# Changing a nanobody against a DUF1949 domain-containing protein

The target is a DUF1949 domain-containing protein from Alcaligenaceae: MAVFTLREPTSFEQDIKKSRFLALAAPVDSASQALAFFQAKGVPDATHNCWAYKIGSEYRFNDDGEPGGTAGRPILQAIEGQDCDRVAVLVIRWFGGVKLGTGGLVRAYGGVAAQCLRLADKQELIPMAALRCRCSFADLALVQSRFDSFGVQVQDEQFDAEGVQWVLNLPVEHKAEFQQSFINMTRGQGECEPLEQA

The starting nanobody, numbered sequentially rather than by an antibody scheme: QVQLQESGGGLVQAGGSLRLSCAVSGSISSFNRMDWYRQAPGKQRELVASLSSSGSTNYADSVKGRFTITRDNAKNTVYLQMNSLKPEDTAVYYCHALRVITRGLINLDYYWGQGTQVTVSS

Backbone model:
């Protein structure tokens, strides 16, 4: 169940029945970043500046004067259909004198957004887990030597009289194997437990 | 101001080949993606081929296997090699470039060429 964000912003343009549609997509980390993107790239003279974003469970969309449900929601559906997350998409329309109808609008906004996202260079969002681990000084070098092979990122490191304690982040797919390896390397004397969600 | 100048279009028989060029007036390495679009009379403009700065390519299903997009950074030129041409490939072909500026606010610039006609006779 892979989910992707964009490595960089991208665009795609298409003419549909005399209307010009320009889709702009960008990776975003927050709702305020998404809204700033829409404000910065929206074209006030265009007929409509419709948009959507999705950031985990948070999503919003806007039809900007198109009939309800014909623009913003299709754009959001394109984000979801391309398995994207942490993405904002703006679709700008210049009306060309030929009405598309509600079905035509849904297909236009959804299609232009989807193609824009399809063109984008993407980066897989790797689910990460947090572990709190501790070991003695005797085991420190061996344990630390395995961090790179499991994709471990050290978030916190604290030393005391008996050894070291870490807060570690690593890909969820490697969590169980790393925990087992940690216990094996420390001969059952170390601790490596899930950290309550950060 | 960035300018894109297409060349290489013309008349060719079905089954033949053409190579389109798009000369960029600035440094082509400053662009994150270079594209070729086409528009046949009475039809919608459609993406034909796309090449990112990382080397990733994307092709329309109708041209996959027959067309190849490449670039030459030293000559500031992007190419579209078109093989096994069919009458339905007849269109005006446009070069398109995307530049992304990621310092601070997200910023996108995009540019179009004037187009070059490709006509494939049966």
């Amino acid at each position: 169940m892979a989910v992707f964000t964009l490595r960089e912003p991208t665009s795609f343009e298409q003419d549909i029945k005399k209307s010009r549609f320009l889709a702009l997509a960008a990776p975003v980390d927050s709702a305020s970043q998404a809204l700033a993107f829409f404000q910065a790239k929206g074209v006030p003279d265009a007929t409509h500046n419709c948009w959507a974003y999705k950031i985990g469970s948070e999503y919003r969309f806007n039809d900007d004067g198109e009939p309800g449900g014909t623009a913003g929601r299709p754009i959001l559906q394109a984000i979801e259909g391309q398995d994207c997350d942490r993405v904002a998409v703006l679709v700008i329309r210049w009306f060309g004198g030929v009405k598309l109808g509600t079905g035509g609008l849904v297909r236009a906004y959804g299609g232009v957004a989807a193609q824009c996202l399809r063109l984008a260079d993407k980066q897989e969002l790797i689910p990460m887990a947090a572990l709190r681990c501790r070991c003695s000084f005797a085991d420190l070098a061996l344990v630390q030597s395995r961090f790179d092979s499991f994709g471990v990122q050290v978030q916190d490191e604290q030393f005391d009289a008996e050894g070291v304690q870490w807060v570690l982040n690593l890909p969820v797919e490697h969590k169980a194997e790393f925990q087992q390896s940690f216990i094996n390397m420390t001969r059952g004397q170390g601790e490596c437990e899930p950290l309550e969600q950060a | 101001q960035v300018q894109l100048q297409e060349s290489g279009g013309g008349l060719v028989q079905a089954g033949g080949s053409l190579r389109l060029s798009c000369a960029v007036s600035g440094s082509i390495s400053s662009f994150n993606r270079m594209d070729w679009y086409r528009q046949a009379p009475g039809k919608q403009r459609e993406l034909v081929a796309s090449l990112s700065s990382s080397g990733s390519t994307n092709y329309a299903d109708s041209v996959k296997g027959r067309f190849t997009i490449t670039r030459d950074n030293a000559k500031n030129t992007v190419y579209l090699q078109m093989n096994s041409l069919k009458p339905e490939d007849t269109a005006v072909y446009y070069c398109h470039a995307l530049r992304v500026i990621t310092r601070g606010l997200i910023n996108l610039d995009y540019y179009w060429g004037q187009g070059t006609q490709v006509t494939v006779s049966s």

All structures and binding changes here are computed predictions, not experimental observations.

Round 1. L98F, T102I and I106F change CDR3 together, with the starting design as the reference. L98 packs against target T10, I106 rests on target P9, A26 and F37, and T102 has no lasting contact. The variant shows much poorer predicted binding and is set aside. It cannot be placed reliably on the target. The phenylalanines may be too bulky for sites that suit aliphatic side chains, but no single change can be blamed.

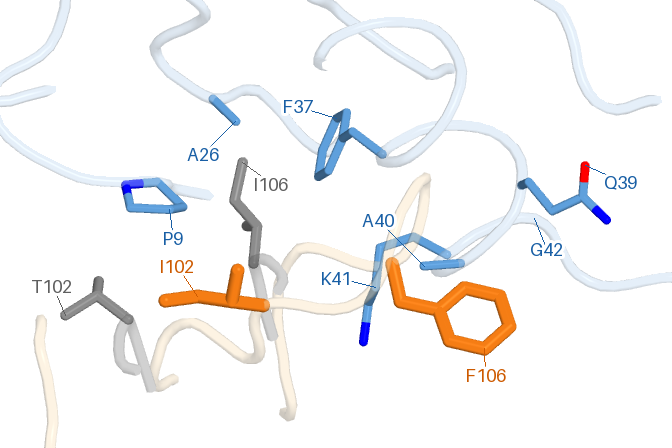
I106F and T102I overlaid on the reference pose near target P9, A26, F37 and K41, with old side chains gray, new ones orange and target residues blue. Here and below, any dashes link polar atoms that lie close in one sampled model; the text goes by what most predictions agree on, which may be fewer bonds.

Round 2. N107E puts an acid in CDR3, where the asparagine hydrogen-bonds to target K41. Computationally, this binder compares very favorably with the reference and takes its place. E107 only grazes K41, so a direct salt bridge is not the explanation. Instead, the backbone hydrogen bond to K41 passes from binder L108 to I106, and binder T102 settles against target P9. Binder L108 leaves target L24, and framework R45 loses its salt bridge to target D15. The gain probably reflects a better-seated loop, perhaps helped by longer-range attraction to the lysine.

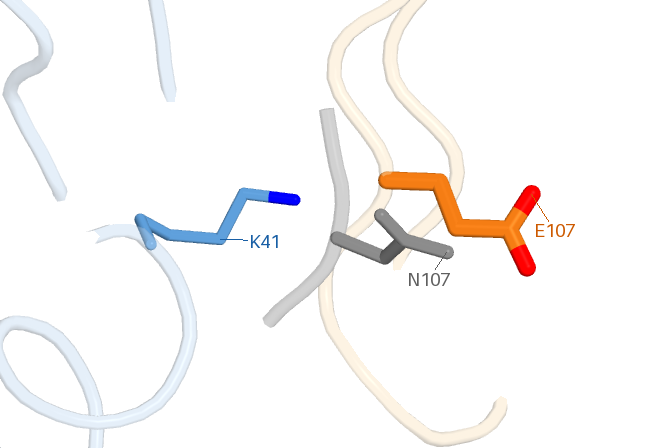
N107E, shown with target K41.

Round 3. R33Y replaces a CDR1 arginine that hydrogen-bonds to target T10 and the backbone of S11, and lies against target L119. The variant's predicted affinity is far lower than that of the reference, which stays. No dependable pose emerges. Arginine combines a long aliphatic stem with a tip rich in hydrogen-bond donors, and a rigid ring with one hydroxyl probably cannot serve both the target's strand and its helix.

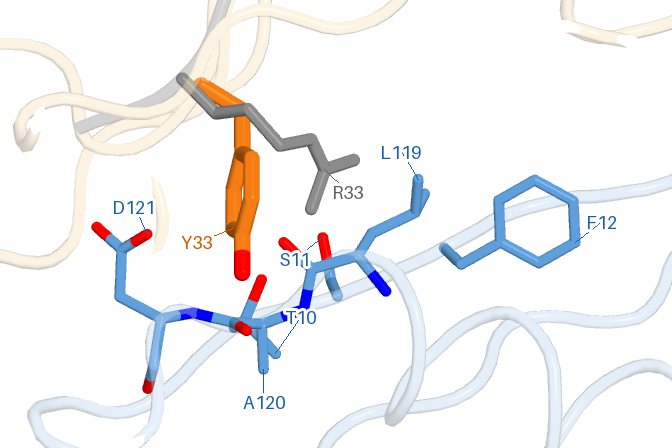
R33Y overlaid on the reference pose, with target T10, S11, F12 and L119.

Round 4. N58R lengthens a CDR2 residue that sits against target L119. Binding is predicted to weaken relative to the reference, and the change is dropped. R58 packs against target R118 and L119 and hydrogen-bonds to the R118 backbone, but it also brings its charge close to target K122. Repulsion at this basic end of the helix plausibly outweighs the added contact.

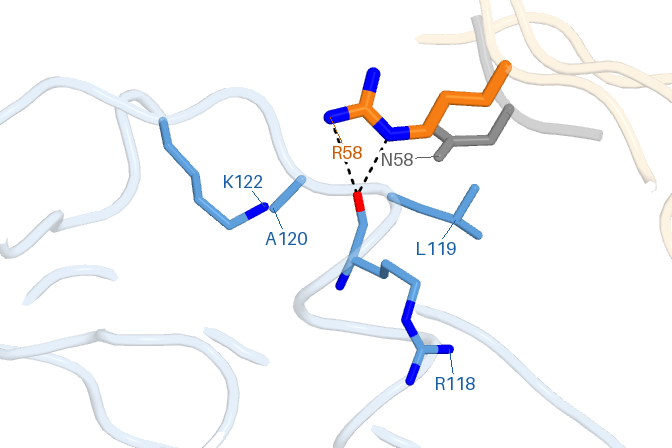
N58R, shown with target R118, L119 and K122.

Round 5. N58M in CDR2 comes with E107Y and L108F in CDR3. N58 contacts target L119, E107 brushes target K41, and L108 packs against target P9 and T10. Modelled binding is greatly diminished, so the reference stands. The variant has no trustworthy pose to inspect. Losing the acid from round 2 could matter, as could crowding two rings into the loop, but these effects cannot be separated from that of the methionine.

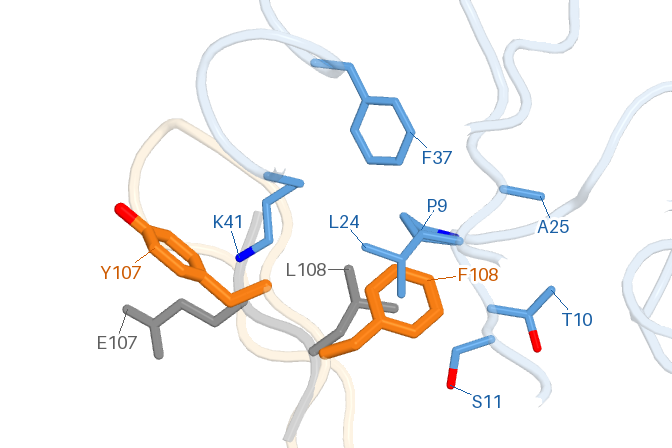
L108F and E107Y overlaid on the reference pose, with target P9, T10, L24, F37 and K41.

Round 6. S54K changes a CDR2 serine that hydrogen-bonds to target D121. The variant shows poorer predicted binding and is not kept. Rather than pairing with the aspartate, K54 ends up near target R7. CDR3 contacts change too: T102 leaves target P9, I106 leaves target F37, and L108 trades target T10 for L24. The likely cost is a short hydrogen bond exchanged for a repulsion between like charges.

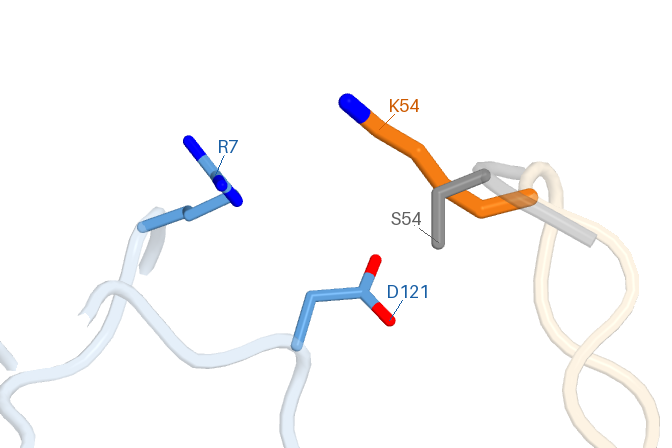
S54K, shown with target R7 and D121.

Round 7. R33M, S52R and I106V touch all three CDRs. R33 bridges target T10, S11 and L119, and S52 hydrogen-bonds to target D121. I106 packs against target P9 and F37 while its backbone bonds to K41. In the calculation this binder compares very unfavorably with the reference and is discarded. Its placement is uncertain. Methionine lacks arginine's donors, R52 is far longer than serine, and valine offers less surface than isoleucine, so any of them could contribute.

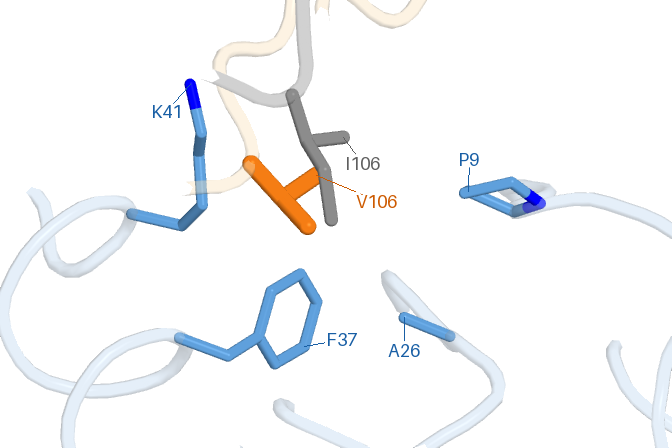
I106V, shown with target P9, A26, F37 and K41.

Round 8. F31I and R33F in CDR1 are combined with Y110P in CDR3. F31 has no persistent target contact, R33 holds target T10, S11 and L119, and Y110 only skims target L22. Predicted affinity falls far below that of the reference, which is retained. The model finds no convincing arrangement for the complex. Removing R33 is a reasonable suspect after round 3, although proline could also distort the base of CDR3.

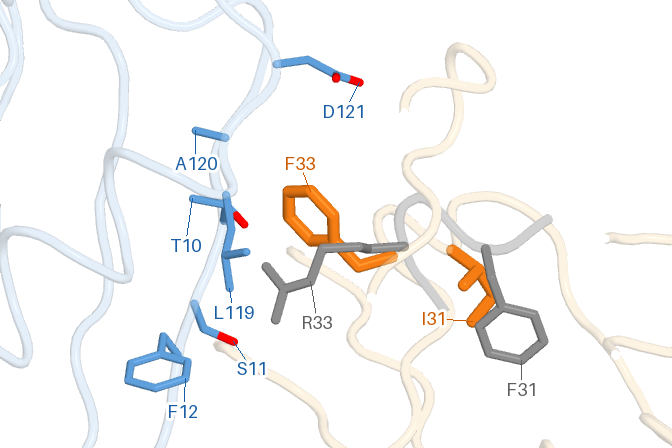
R33F and F31I overlaid on the reference pose, with target T10, S11, F12 and L119.

Round 9. S54N puts an amide in place of the CDR2 hydroxyl that bonds to target D121. The prediction is for much weaker binding, and the serine stays. No reliable pose is found. Together with round 6, this suggests that the site depends on serine's particular reach and geometry, and that being a donor is not enough. The contacts do not explain why asparagine fares worse than lysine.

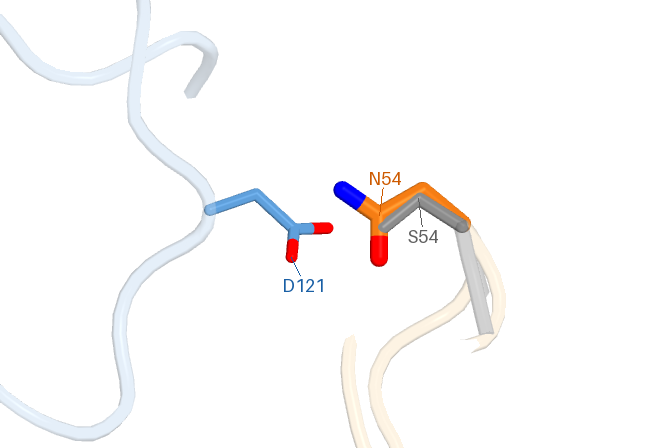
S54N overlaid on the reference pose, with target D121.

Round 10. F31L trims a CDR1 side chain that makes no sustained contact with the target. Computed binding is enhanced, and this variant becomes the reference. L31 makes no sustained contact either, so the interface offers no direct explanation. Leucine may help CDR1 present its neighbors N32 and R33, but that is conjecture.

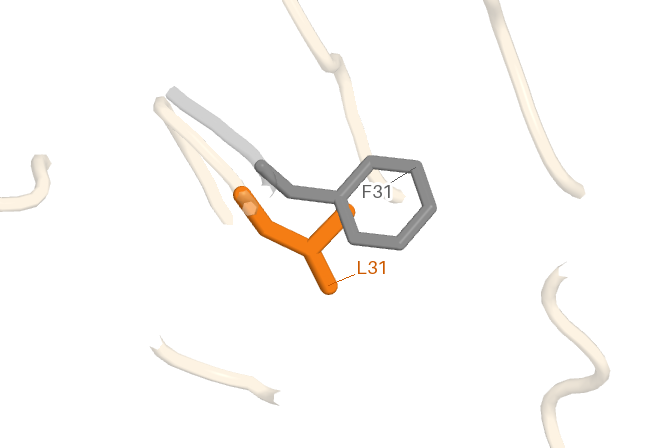
F31L, with no target residue close enough to be drawn.

Round 11. S56Y enlarges a CDR2 serine that lies just within reach of target D121. The variant shows poorer binding in the model and is left behind. Y56 does pack against target L119 and hydrogen-bond to the backbone of target R118, so its contacts do not account for the loss. Fitting a ring here may strain the small turn that carries binder S52 and S54.

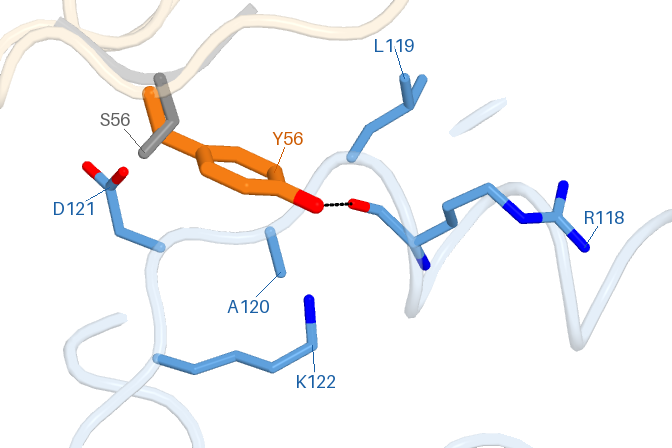
S56Y, shown with target R118, L119 and D121.

Round 12. S50R introduces a long, charged side chain at the start of CDR2, where serine lightly touches target L119. Computationally, this binder compares very poorly with the reference, which is unchanged. R50 makes only glancing contact with target T10, S11, F12 and L119. Binder R33 and S53 gain hydrogen bonds to target S11 and E8, respectively, but binder R33 and L47 both come off L119, and the I106 backbone loses target K41. The arginine probably disrupts the packing around L119 while finding no acid to offset its charge.

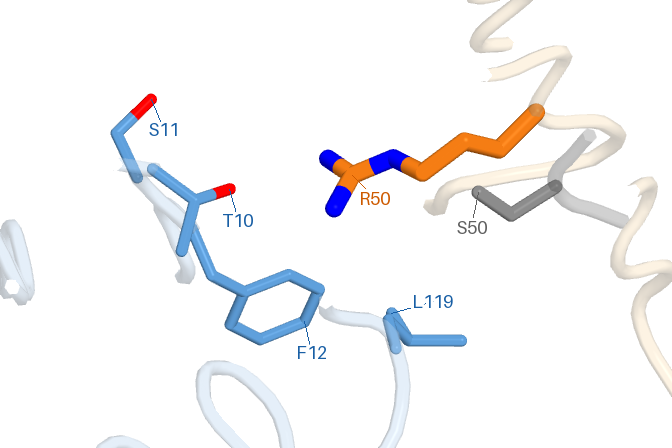
S50R, shown with target T10, S11, F12 and L119.

Round 13. I106R replaces the CDR3 isoleucine that packs against target P9 and F37 and bonds to K41 through its backbone. The variant's expected affinity is far lower than the reference's, and it is not carried forward. The binder shifts on the target. R106 keeps only the contact with P9, and binder T102 loses its own hold on that proline. A charged side chain seems poorly suited to this nonpolar patch.

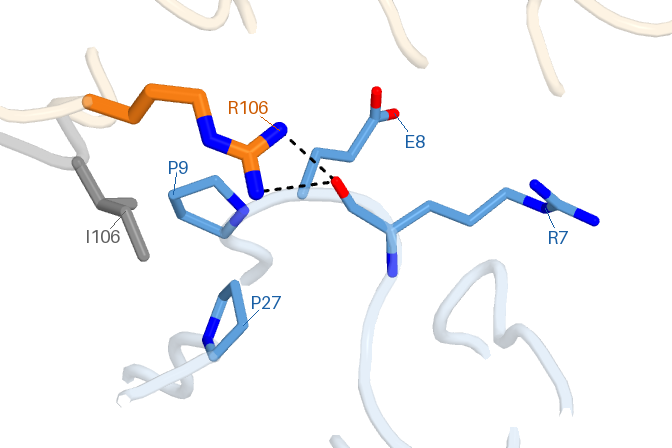
I106R, with the earlier binder overlaid on the new pose near target R7, E8, P9 and P27.

Round 14. N58Y in CDR2 is joined by L105V and Y110H in CDR3. N58 rests on target L119, L105 has no regular contact, and Y110 lies against target S11 in the present reference. Predicted binding improves, and all three changes enter the reference. Y58 spreads across target Q115, R118 and L119, covering the helix without the charge that arginine brought in round 4. H110 keeps the packing on S11 and adds a hydrogen bond to it, while binder L108 gains target S11 and L24. V105 still makes no regular contact. The tyrosine and histidine are both plausible contributors, but neither is tested alone.

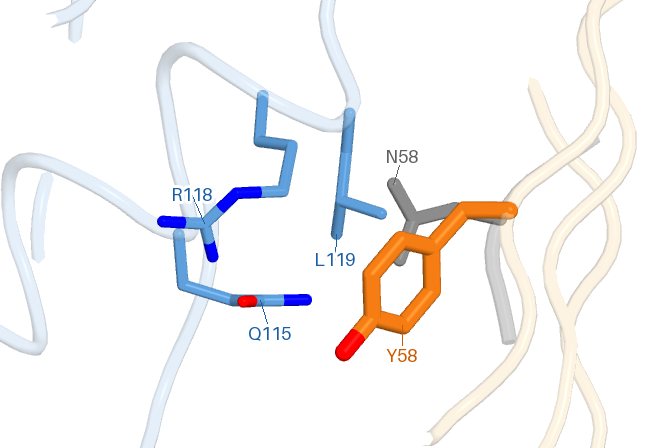
N58Y, shown with target Q115, R118 and L119.

Round 15. L98S shortens the CDR3 leucine that packs against target T10. Modelled binding is sharply diminished, and the leucine is retained. The variant cannot be positioned with any certainty. Serine probably leaves a gap over the threonine and may also give the loop less support. Round 1 is compatible with a need for leucine's size and shape, though phenylalanine is not isolated there.

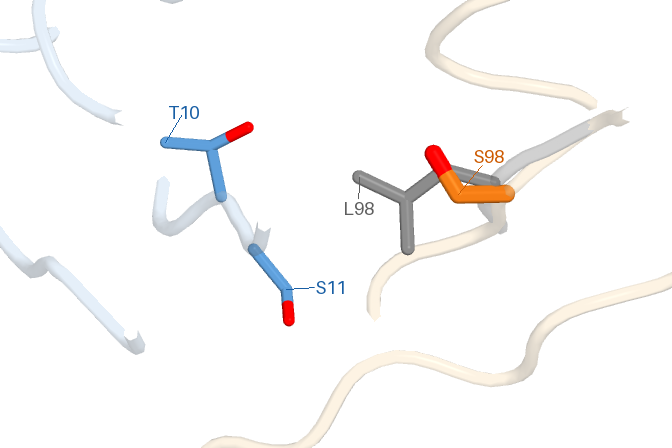
L98S overlaid on the reference pose, with target T10 and S11.

Round 16. I106E places an acid at the CDR3 position that covers target P9 and F37, with its backbone bonded to target K41. The variant shows much poorer predicted binding, so the reference holds. No credible pose results, despite the nearby lysine. Since either charge fares badly here, the side chain's role is most likely hydrophobic packing.

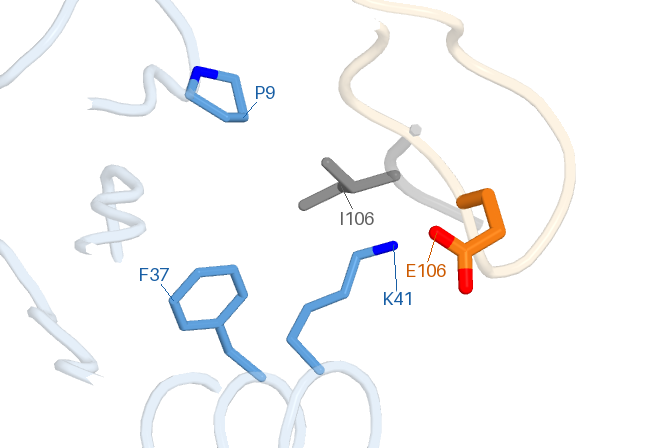
I106E overlaid on the reference pose, with target P9, F37 and K41.

The best design overall is the one from round 14, carrying F31L, N58Y, L105V, N107E and Y110H. It is predicted to bind far better than the starting nanobody, and its modelled interface is well defined.

Its sequence is: QVQLQESGGGLVQAGGSLRLSCAVSGSISSLNRMDWYRQAPGKQRELVASLSSSGSTYYADSVKGRFTITRDNAKNTVYLQMNSLKPEDTAVYYCHALRVITRGVIELDHYWGQGTQVTVSS

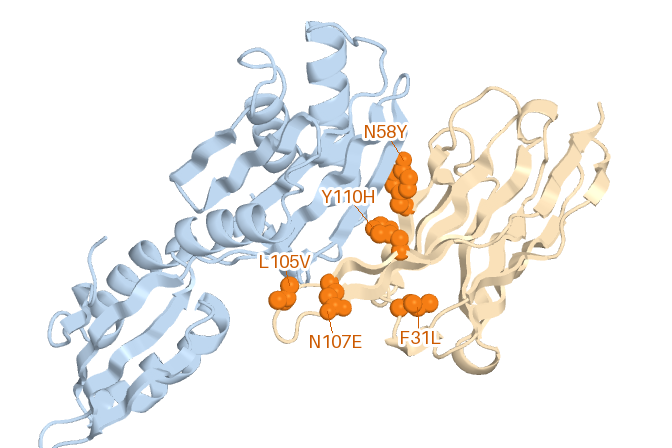
The final complex, with the target pale blue, the binder pale orange and the side chains that differ from the start as orange spheres.

The predictions favor a binder that covers the target's E8 to F12 stretch and the neighboring helix around L119. Binder R33 links the two and appears to need arginine's reach and donors. N32 hydrogen-bonds to target E8, and H110 to target S11. In CDR3, the models favor aliphatic side chains at L98, I106 and L108, which together cover target P9, T10, L24 and F37, with V100 and T102 also resting on P9. Glutamate is favored at binder position 107, near target K41, and leucine at 31, though neither works through an evident direct bond.

On the helix side, the preferred design has an uncharged aromatic at binder position 58, with framework L47 packing against target F12 and L119. It keeps small serines at 50 and 56, and the hydroxyls of S52 and S54 on target D121. The predictions argue against replacing R33, S54 or L98, against either charge at 106, against bulk at 50 or 56, and against positive charge at 54 or 58, where target R7 and K122 lie close by.